# Side-chain swaps in a minibinder for a MaoC-like protein

The target was a MaoC-like domain-containing protein from unclassified Candidatus Melainabacteria.

Target sequence: MAYKINQEITPFQIEVDKYRPCYYAGASGDFNPIHIDNDFAKAVGLGGVILHGLCTMAYVYRAVMNNKDPEKLKKIKARFKGMVRPNDKLTVSGKVTAIENNLATIDLLATNQKNEHIITNACAAIEI

Starting binder sequence: NKKFLEAVEKAKTKDELQDVIEEIAEEYGVKNMKFYLLMEVEAELAAGVINLETAKEKVKEILQ

Predicted complex (target, then binder):
């Protein structure tokens, strides 16, 4: 439970189920066809369906919170850089960069199986 | 909100608008629904689902 400066979090890894975009569409109510219809997503130049950005954000949240009390998350920042596709393997990694005033600051990175950056310039502030 | 609306209008690139969106989202904070609405716009912009002008319109609607 204790955080130390330069400590790395346990990497969070998840394989994005082929149908995860469809499941998330149902759960979120975001039925934009870019998440559901491969032909539509190809027609608009995306090459196929993509996962919702907020679903990717939820994985970053899970990586840093790891079942902690939700009230302990004070800040989360992320830059969306790349798309997430069915069957991608995501890795969320992080390092503690500051501990001040009962807050730990954790720098975060999300990459895929090709080491492409999905989320960059990311950090979270968590109450200790 | 006047300064945020000006910053949105001044953004000329995806990166500039993403910077502005992140700054606005941070001001609202993770407990405000607008944080998540803004992050959704950023993700759509980054993926090329919407263009710069559409993203600006969506951000301005959220700021209302």
């Amino acid at each position: 439970m204790a955080y130390k400066i330069n400590q790395e979090i346990t990497p969070f890894q998840i394989e994005v189920d082929k149908y995860r975009p469809c499941y998330y569409a149902g759960a979120s109510g975001d039925f934009n066809p870019i998440h559901i219809d491969n032909d539509f997503a190809k027609a608009v130049g995306l090459g196929g369906v993509i996962l919702h950005g907020l679903c990717t954000m939820a994985y970053v949240y899970r990586a840093v919170m790891n079942n902690k009390d939700p009230e302990k998350l004070k800040k989360i920042k992320a830059r969306f850089k790349g798309m997430v596709r069915p069957n991608d393997k995501l890795t969320v990694s992080g390092k503690v960069t500051a501990i001040e005033n009962n807050l730990a600051t954790i720098d975060l990175l999300a990459t895929n199986q090709k080491n492409e950056h999905i989320i960059t310039n990311a950090c979270a502030a968590i109450e200790i | 909100n006047k300064k945020f609306l000006e910053a949105v209008e001044k953004a000329k690139t995806k990166d500039e608008l993403q910077d502005v969106i992140e700054e606005i989202a941070e001001e609202y904070g993770v407990k405000n629904m607008k944080f998540y609405l803004l992050m959704e716009v950023e993700a759509e912009l980054a993926a090329g689902v919407i263009n710069l002008e559409t993203a600006k319109e969506k951000v301005k609607e959220i700021l209302q």

All structures and binding effects described here are computed predictions, and none were measured.

## E42D

The E42D mutant was predicted to form a looser complex than the starting design. Glu42, in the binder's third helix, had made a salt bridge with the target's Arg79 while packing against Phe80 and hydrogen-bonding to its backbone. Aspartate, one carbon shorter, kept both Phe80 contacts but lost the bridge. The binder's Asp15 also lost its bridge to Arg79, and Met39 came away from Phe80. Weaker charge pairing probably contributed to the drop, and the swap was left behind.

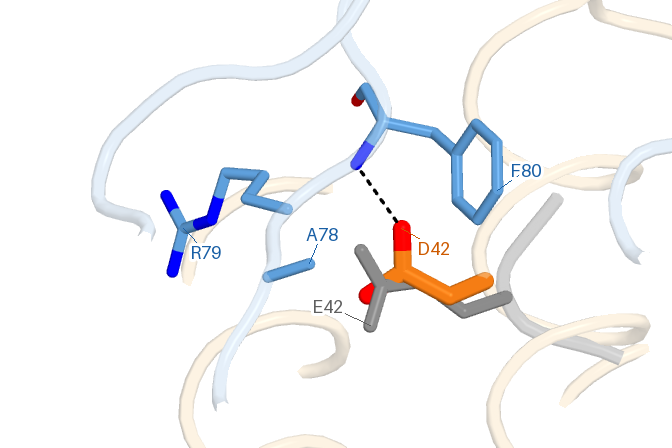
E42D beside the target's Arg79 and Phe80, with the old side chain in gray, the new one in orange and target residues in blue. Each close-up shows one of several predicted models, with close polar atoms joined by dashes; the text goes by what most predictions agree on, which may be fewer bonds.

## K31I/E42A/A47E

Swapped into the starting design, K31I/E42A/A47E severely impaired predicted binding. Isoleucine in the binder's loop gave up Lys31's salt bridge to the target's Glu71. Ala42 only grazed the target's Phe80, with no bridge to Arg79 or backbone hydrogen bond, and the binder's Gln18 lost its own bond to Phe80. Glu47 put a charge against the target's nonpolar Ile50 and Met83. Any of these could have hurt, and none of the swaps was kept.

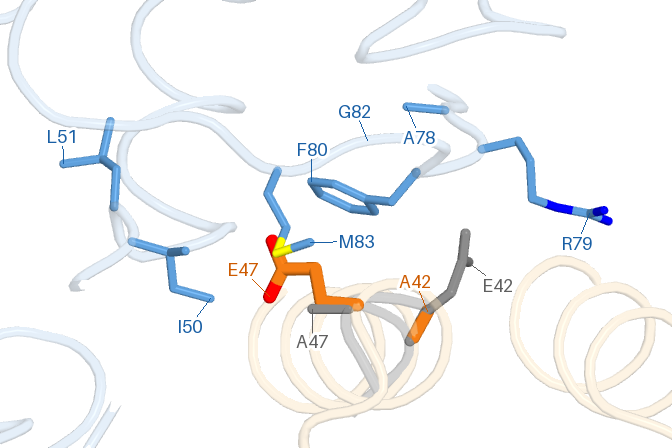
A47E and E42A near the target's Ile50, Arg79, Phe80 and Met83.

## V30F/E42D/E44D

With V30F/E42D/E44D in place, the mutant was expected to outperform the starting design. Val30, in the binder's loop, had touched the target's Lys75 and Ile76, and the larger phenylalanine covered Leu73 and Lys74 as well. Shortening Glu44 to aspartate removed a close approach to the target's like-charged Asp30. The binder also gained hydrogen bonds from Asp15 to Arg79 and from Glu22 to Asn121, plus packing between Ala46 and Lys81.

Since E42D had fared worse alone, broader packing and reduced repulsion were the likelier benefits, though neither was tested separately. All three swaps were carried forward in what became the best design so far.

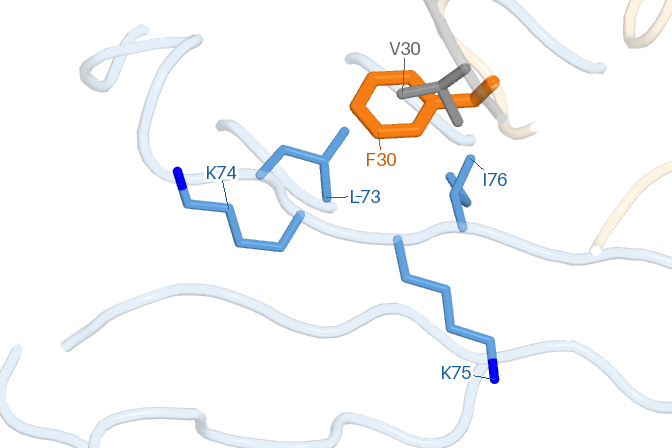
V30F alongside the target's Leu73, Lys74, Lys75 and Ile76.

## E40F

E40F came out as strongly unfavorable in the prediction. Glu40, in the binder's third helix, had packed against the target's Leu54 while sitting near Asp30. Phenylalanine removed that apparent repulsion and still touched Leu54, so the contacts did not explain the result. The swap was discarded.

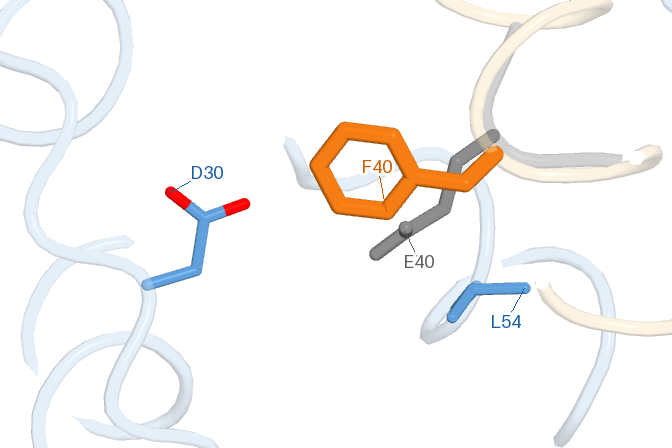
E40F next to the target's Asp30 and Leu54.

## E26Q/Y36T/A43V

The complex with E26Q/Y36T/A43V was predicted to be far looser than with the best design so far. The mutant could not be placed reliably on the target, leaving only the old contacts to reason from. The binder's Glu26 had formed a salt bridge with Lys75, which neutral glutamine cannot do. Tyr36 had rested on the target's Leu54 and Ala43 on Phe80, so threonine may have left a gap, or valine caused crowding. The set was dropped.

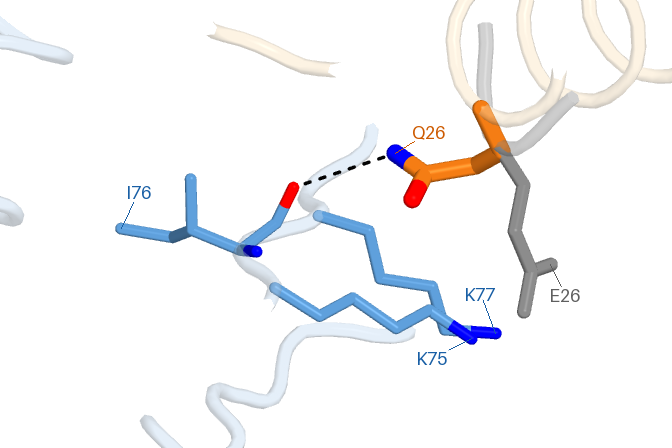
E26Q near the target's Lys75, Ile76 and Lys77.

## F35E/E40D/A47V

Introducing F35E/E40D/A47V sharply reduced predicted binding, and the modelled arrangement was too uncertain to read. In the binder's third helix, Phe35 had contacted the target's Ile76, Glu40 had touched Leu54, and Ala47 had met Met83. Putting a charge where a ring had packed on isoleucine was a plausible cost, although the other two swaps could also have mattered. None was retained.

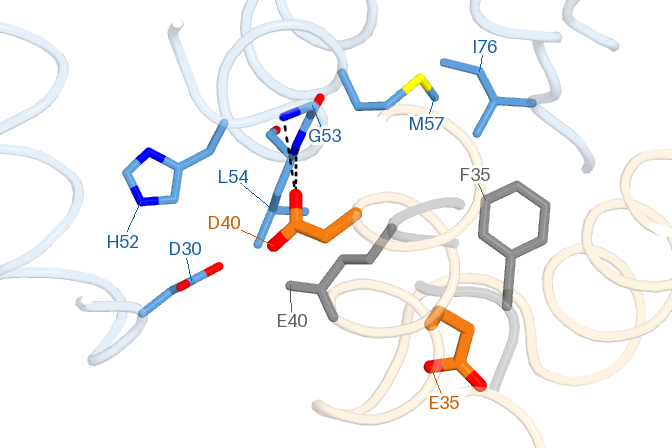
E40D and F35E near the target's Asp30, Leu54, Met57 and Ile76.

## D42Y/A46R/A47L

Against D42Y/A46R/A47L, the best design so far was expected to remain much the better binder. No dependable binding geometry emerged. All three swaps enlarged binder side chains that had lain against the target's Phe80, Lys81 or Met83, so crowding was one possibility. Tyrosine also replaced the carboxylate that had bonded to the Phe80 backbone, and arginine added positive charge near Lys81. The mutant went no further.

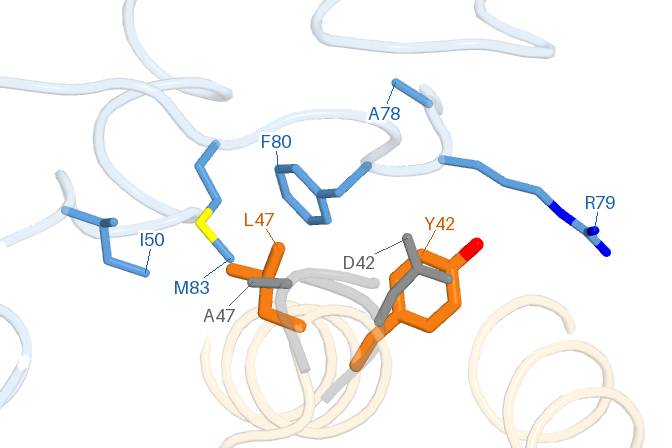
A47L and D42Y around the target's Ile50, Arg79, Phe80 and Met83.

## K31R

K31R had essentially no effect on predicted binding. By this stage Lys31, in the binder's loop, had no lasting contact with the target. Arginine kept the positive charge and added a hydrogen bond to the backbone of the target's Leu73. That bond apparently bought little, perhaps because it tied down a flexible side chain, and lysine stayed.

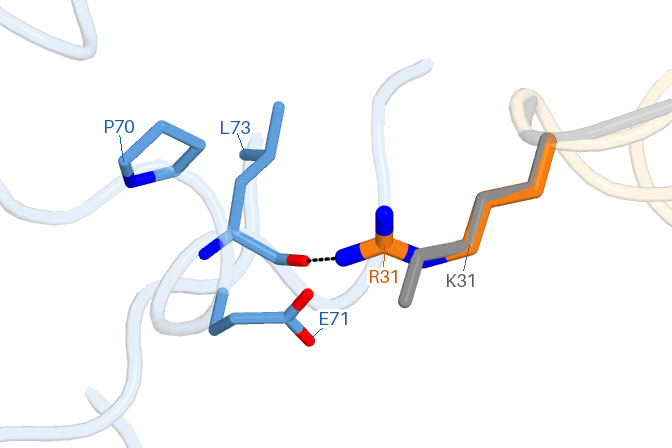
K31R beside the target's Pro70, Glu71 and Leu73.

## D19E/F35N/A46K

The D19E/F35N/A46K complex was computed to be much looser than that of the best design so far, with no trustworthy placement of the binder. Asp19 had paired with the target's Arg79, and glutamate preserved the charge while changing its reach. Asparagine removed the ring that had packed on the target's Ile76, while lysine brought bulk and positive charge to a spot facing Phe80 and Lys81. The last two looked more disruptive, but all three were tested and set aside together.

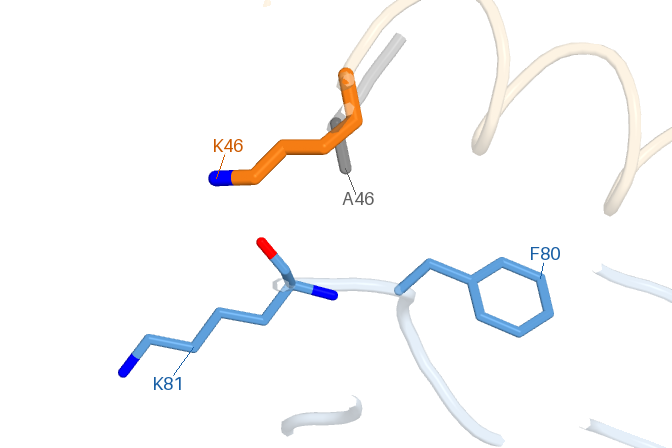
A46K next to the target's Phe80 and Lys81.

## E22R

On its own, E22R greatly weakened modelled binding. Glu22, in the binder's second helix, had made a salt bridge with the target's Arg79 and a hydrogen bond with Asn121. Arginine packed against both, bonded to the Asn121 backbone and also touched Lys77, bringing like charges together. The binder's Glu26 gained a bridge to Lys77, but that evidently did not compensate. A positive charge between two basic target residues was the likely problem, and glutamate was retained.

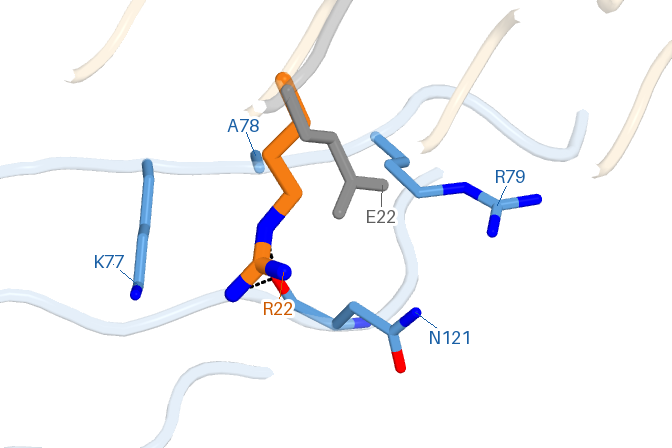
E22R among the target's Lys77, Ala78, Arg79 and Asn121.

## F30V/F35N/D42V

With F30V/F35N/D42V, the mutant was predicted to fall far behind the best design so far. Its position on the target was uncertain. The swaps removed both binder rings that had touched the target's Ile76, and valine at 42 had no side-chain group to bond with the Phe80 backbone. Valine at 30 had been tolerated in the starting design, which suggested that reversal was not the whole story. The set was not adopted.

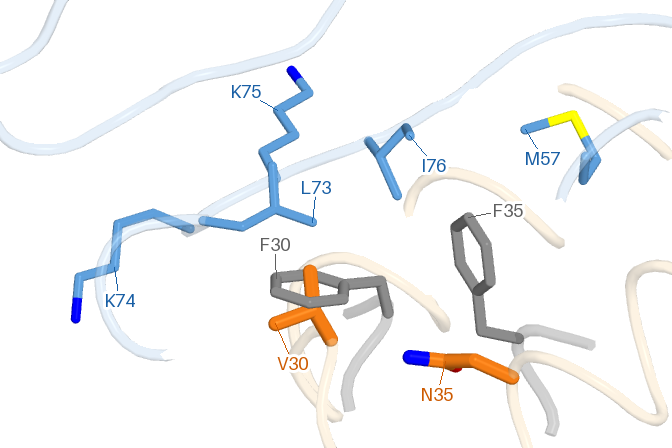
F30V and F35N near the target's Met57 and the stretch from Leu73 to Ile76.

## E22D/F30E/V49N

The prediction for E22D/F30E/V49N was heavily unfavorable. The binder's Asp22 still paired with the target's Arg79 but lost the bond to Asn121. Glu30 touched only Ile76, where phenylalanine had spanned Leu73 through Ile76, and Asn49 kept contact with the target's Ile34 but not Leu46. The binder's Asp15 also let go of Arg79. Trading nonpolar packing for polar groups may have been costly, though no single swap could be blamed, and none was kept.

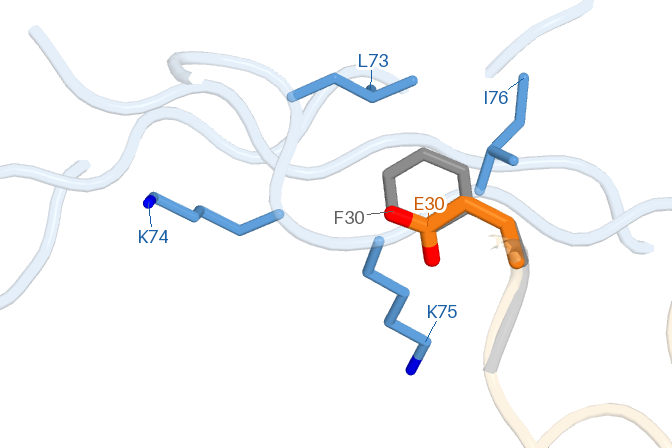
F30E alongside the target's Leu73, Lys74, Lys75 and Ile76.

## F35L

F35L gave a far looser predicted complex than the best design so far. Phe35, in the binder's third helix, had packed against the target's Ile76, whereas leucine made no stable contact. The changes spread through the binder: Met39 picked up the target's Leu54 and Met57, Phe30 lost Lys75, and Asp15 lost both links to Arg79. The ring may have helped seat the whole binder in a way the smaller leucine could not. Phenylalanine stayed.

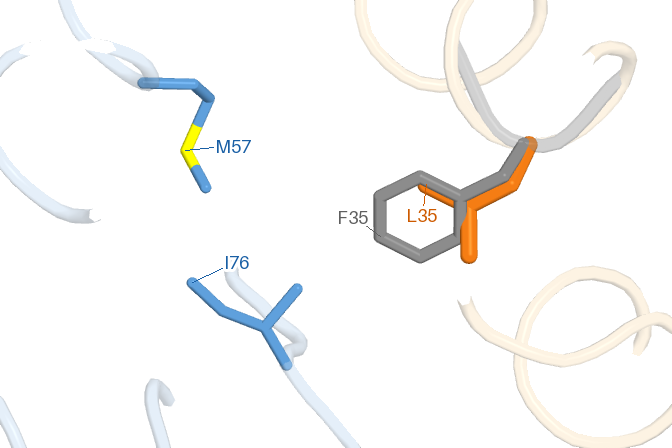
F35L near the target's Met57 and Ile76.

## E22Y

Swapping in E22Y left predicted binding about the same. The binder's Tyr22 gave up glutamate's salt bridge but lay across the target's Lys77, Ala78, Arg79 and Asn121, bonding to the last one's backbone. As with E22R, the binder's Glu26 gained a bridge to Lys77. The comparison suggested that packing could replace the Arg79 bridge, provided no positive charge came with it.

The binder's Phe35 also lost touch with Ile76 here, so that contact alone probably did not account for the F35L result. With no clear gain, E22Y was not taken up.

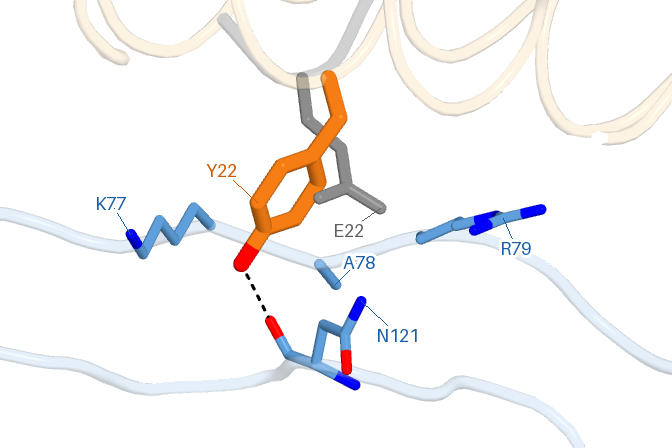
E22Y against the target's Lys77, Ala78, Arg79 and Asn121.

## E22D/A43Y/A47K

The best design so far was expected to bind far better than the E22D/A43Y/A47K mutant, which had no convincing modelled fit. Aspartate shortened the binder side chain that had reached the target's Arg79 and Asn121. Tyrosine and lysine replaced two alanines in the third helix that had sat against the target's Phe80 and Met83. Too much bulk on that face was a reasonable but unconfirmed explanation, and the swaps were abandoned.

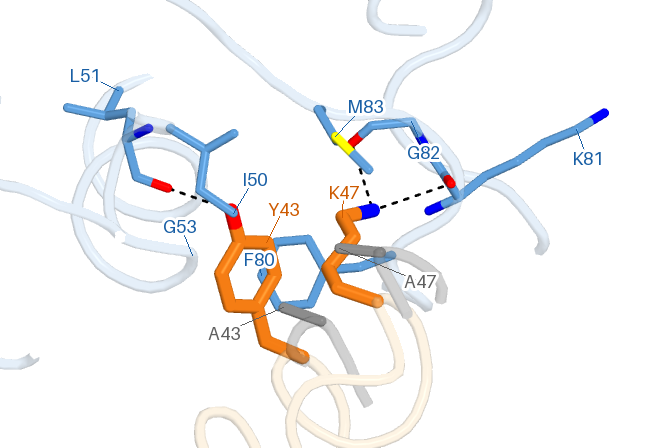
A43Y and A47K near the target's Ile50, Phe80 and Met83.

## K34R

K34R was neutral in the prediction. Neither lysine nor arginine at this spot in the binder's third helix held a contact with the target, and the charge was unchanged, so there was little reason for a difference. Lys34 remained.

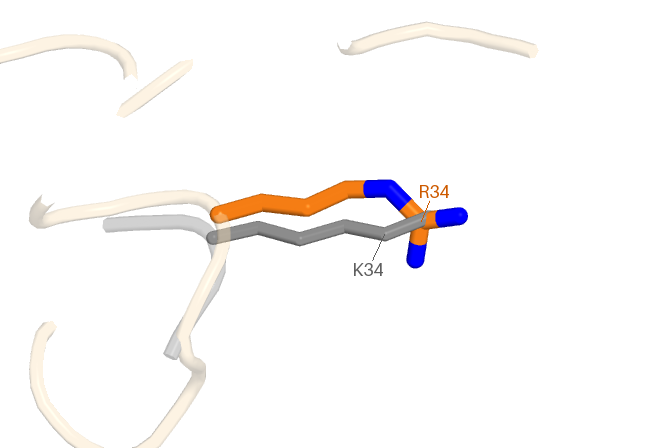
K34R, with no target residue close enough to be drawn.

## V49A

The V49A complex was predicted to be tighter than that of the best design so far. Val49, in the loop after the binder's third helix, had packed against the target's Ile34 and Leu46, while alanine touched only Leu46. Losing a contact did not explain the gain, though a smaller side chain might have let the loop settle more comfortably. The swap was kept.

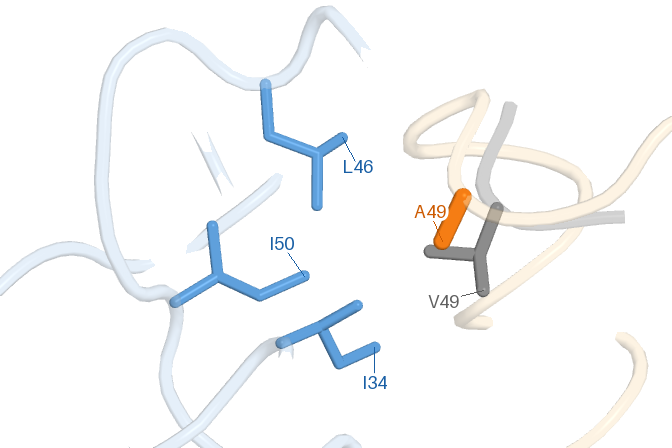
V49A near the target's Ile34, Leu46 and Ile50.

## The final design

The best design overall carried V30F/E42D/E44D/V49A. It had a confidently modelled interface and was predicted to bind far better than the starting design.

Final binder sequence: NKKFLEAVEKAKTKDELQDVIEEIAEEYGFKNMKFYLLMEVDADLAAGAINLETAKEKVKEILQ

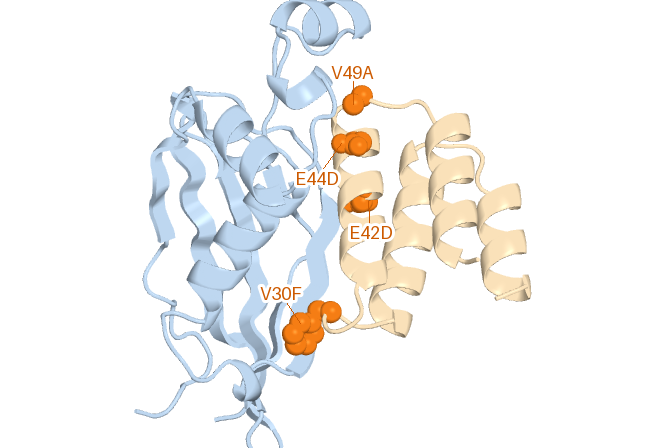
The whole final complex, with the target in pale blue, the binder in pale orange and side chains that differ from the start as orange spheres.

## What this target wants from a binder

The predictions favor an acidic second helix facing the target's basic strand residues. The binder's Asp15, Asp19 and Glu22 paired with Arg79, and Glu26 with Lys75, while Gln18 and Asp42 bonded to the Phe80 backbone. Position 22 accepted glutamate or tyrosine, but arginine should be avoided. Aspartate at 42 was part of the final design, although glutamate did better in the only direct comparison.

They also favor aromatic packing, with the binder's Phe30 along the target's Leu73 to Ile76, Phe35 at Ile76 and Tyr36 at Leu54. Even leucine was a poor substitute at 35, whereas the evidence for 30 and 36 came from combined swaps. Glutamate at 40 was preferred to phenylalanine despite the target's nearby Asp30, and Asp44 stayed clear of that same charge.

Finally, the predictions favor small side chains at the end of the binder's third helix and just beyond. Every mutant that enlarged Ala43, Ala46 or Ala47, which faced the target's Phe80, Lys81 and Met83, did far worse, though always alongside other swaps. At position 49, against the target's Leu46, alanine was favored over valine even with less contact.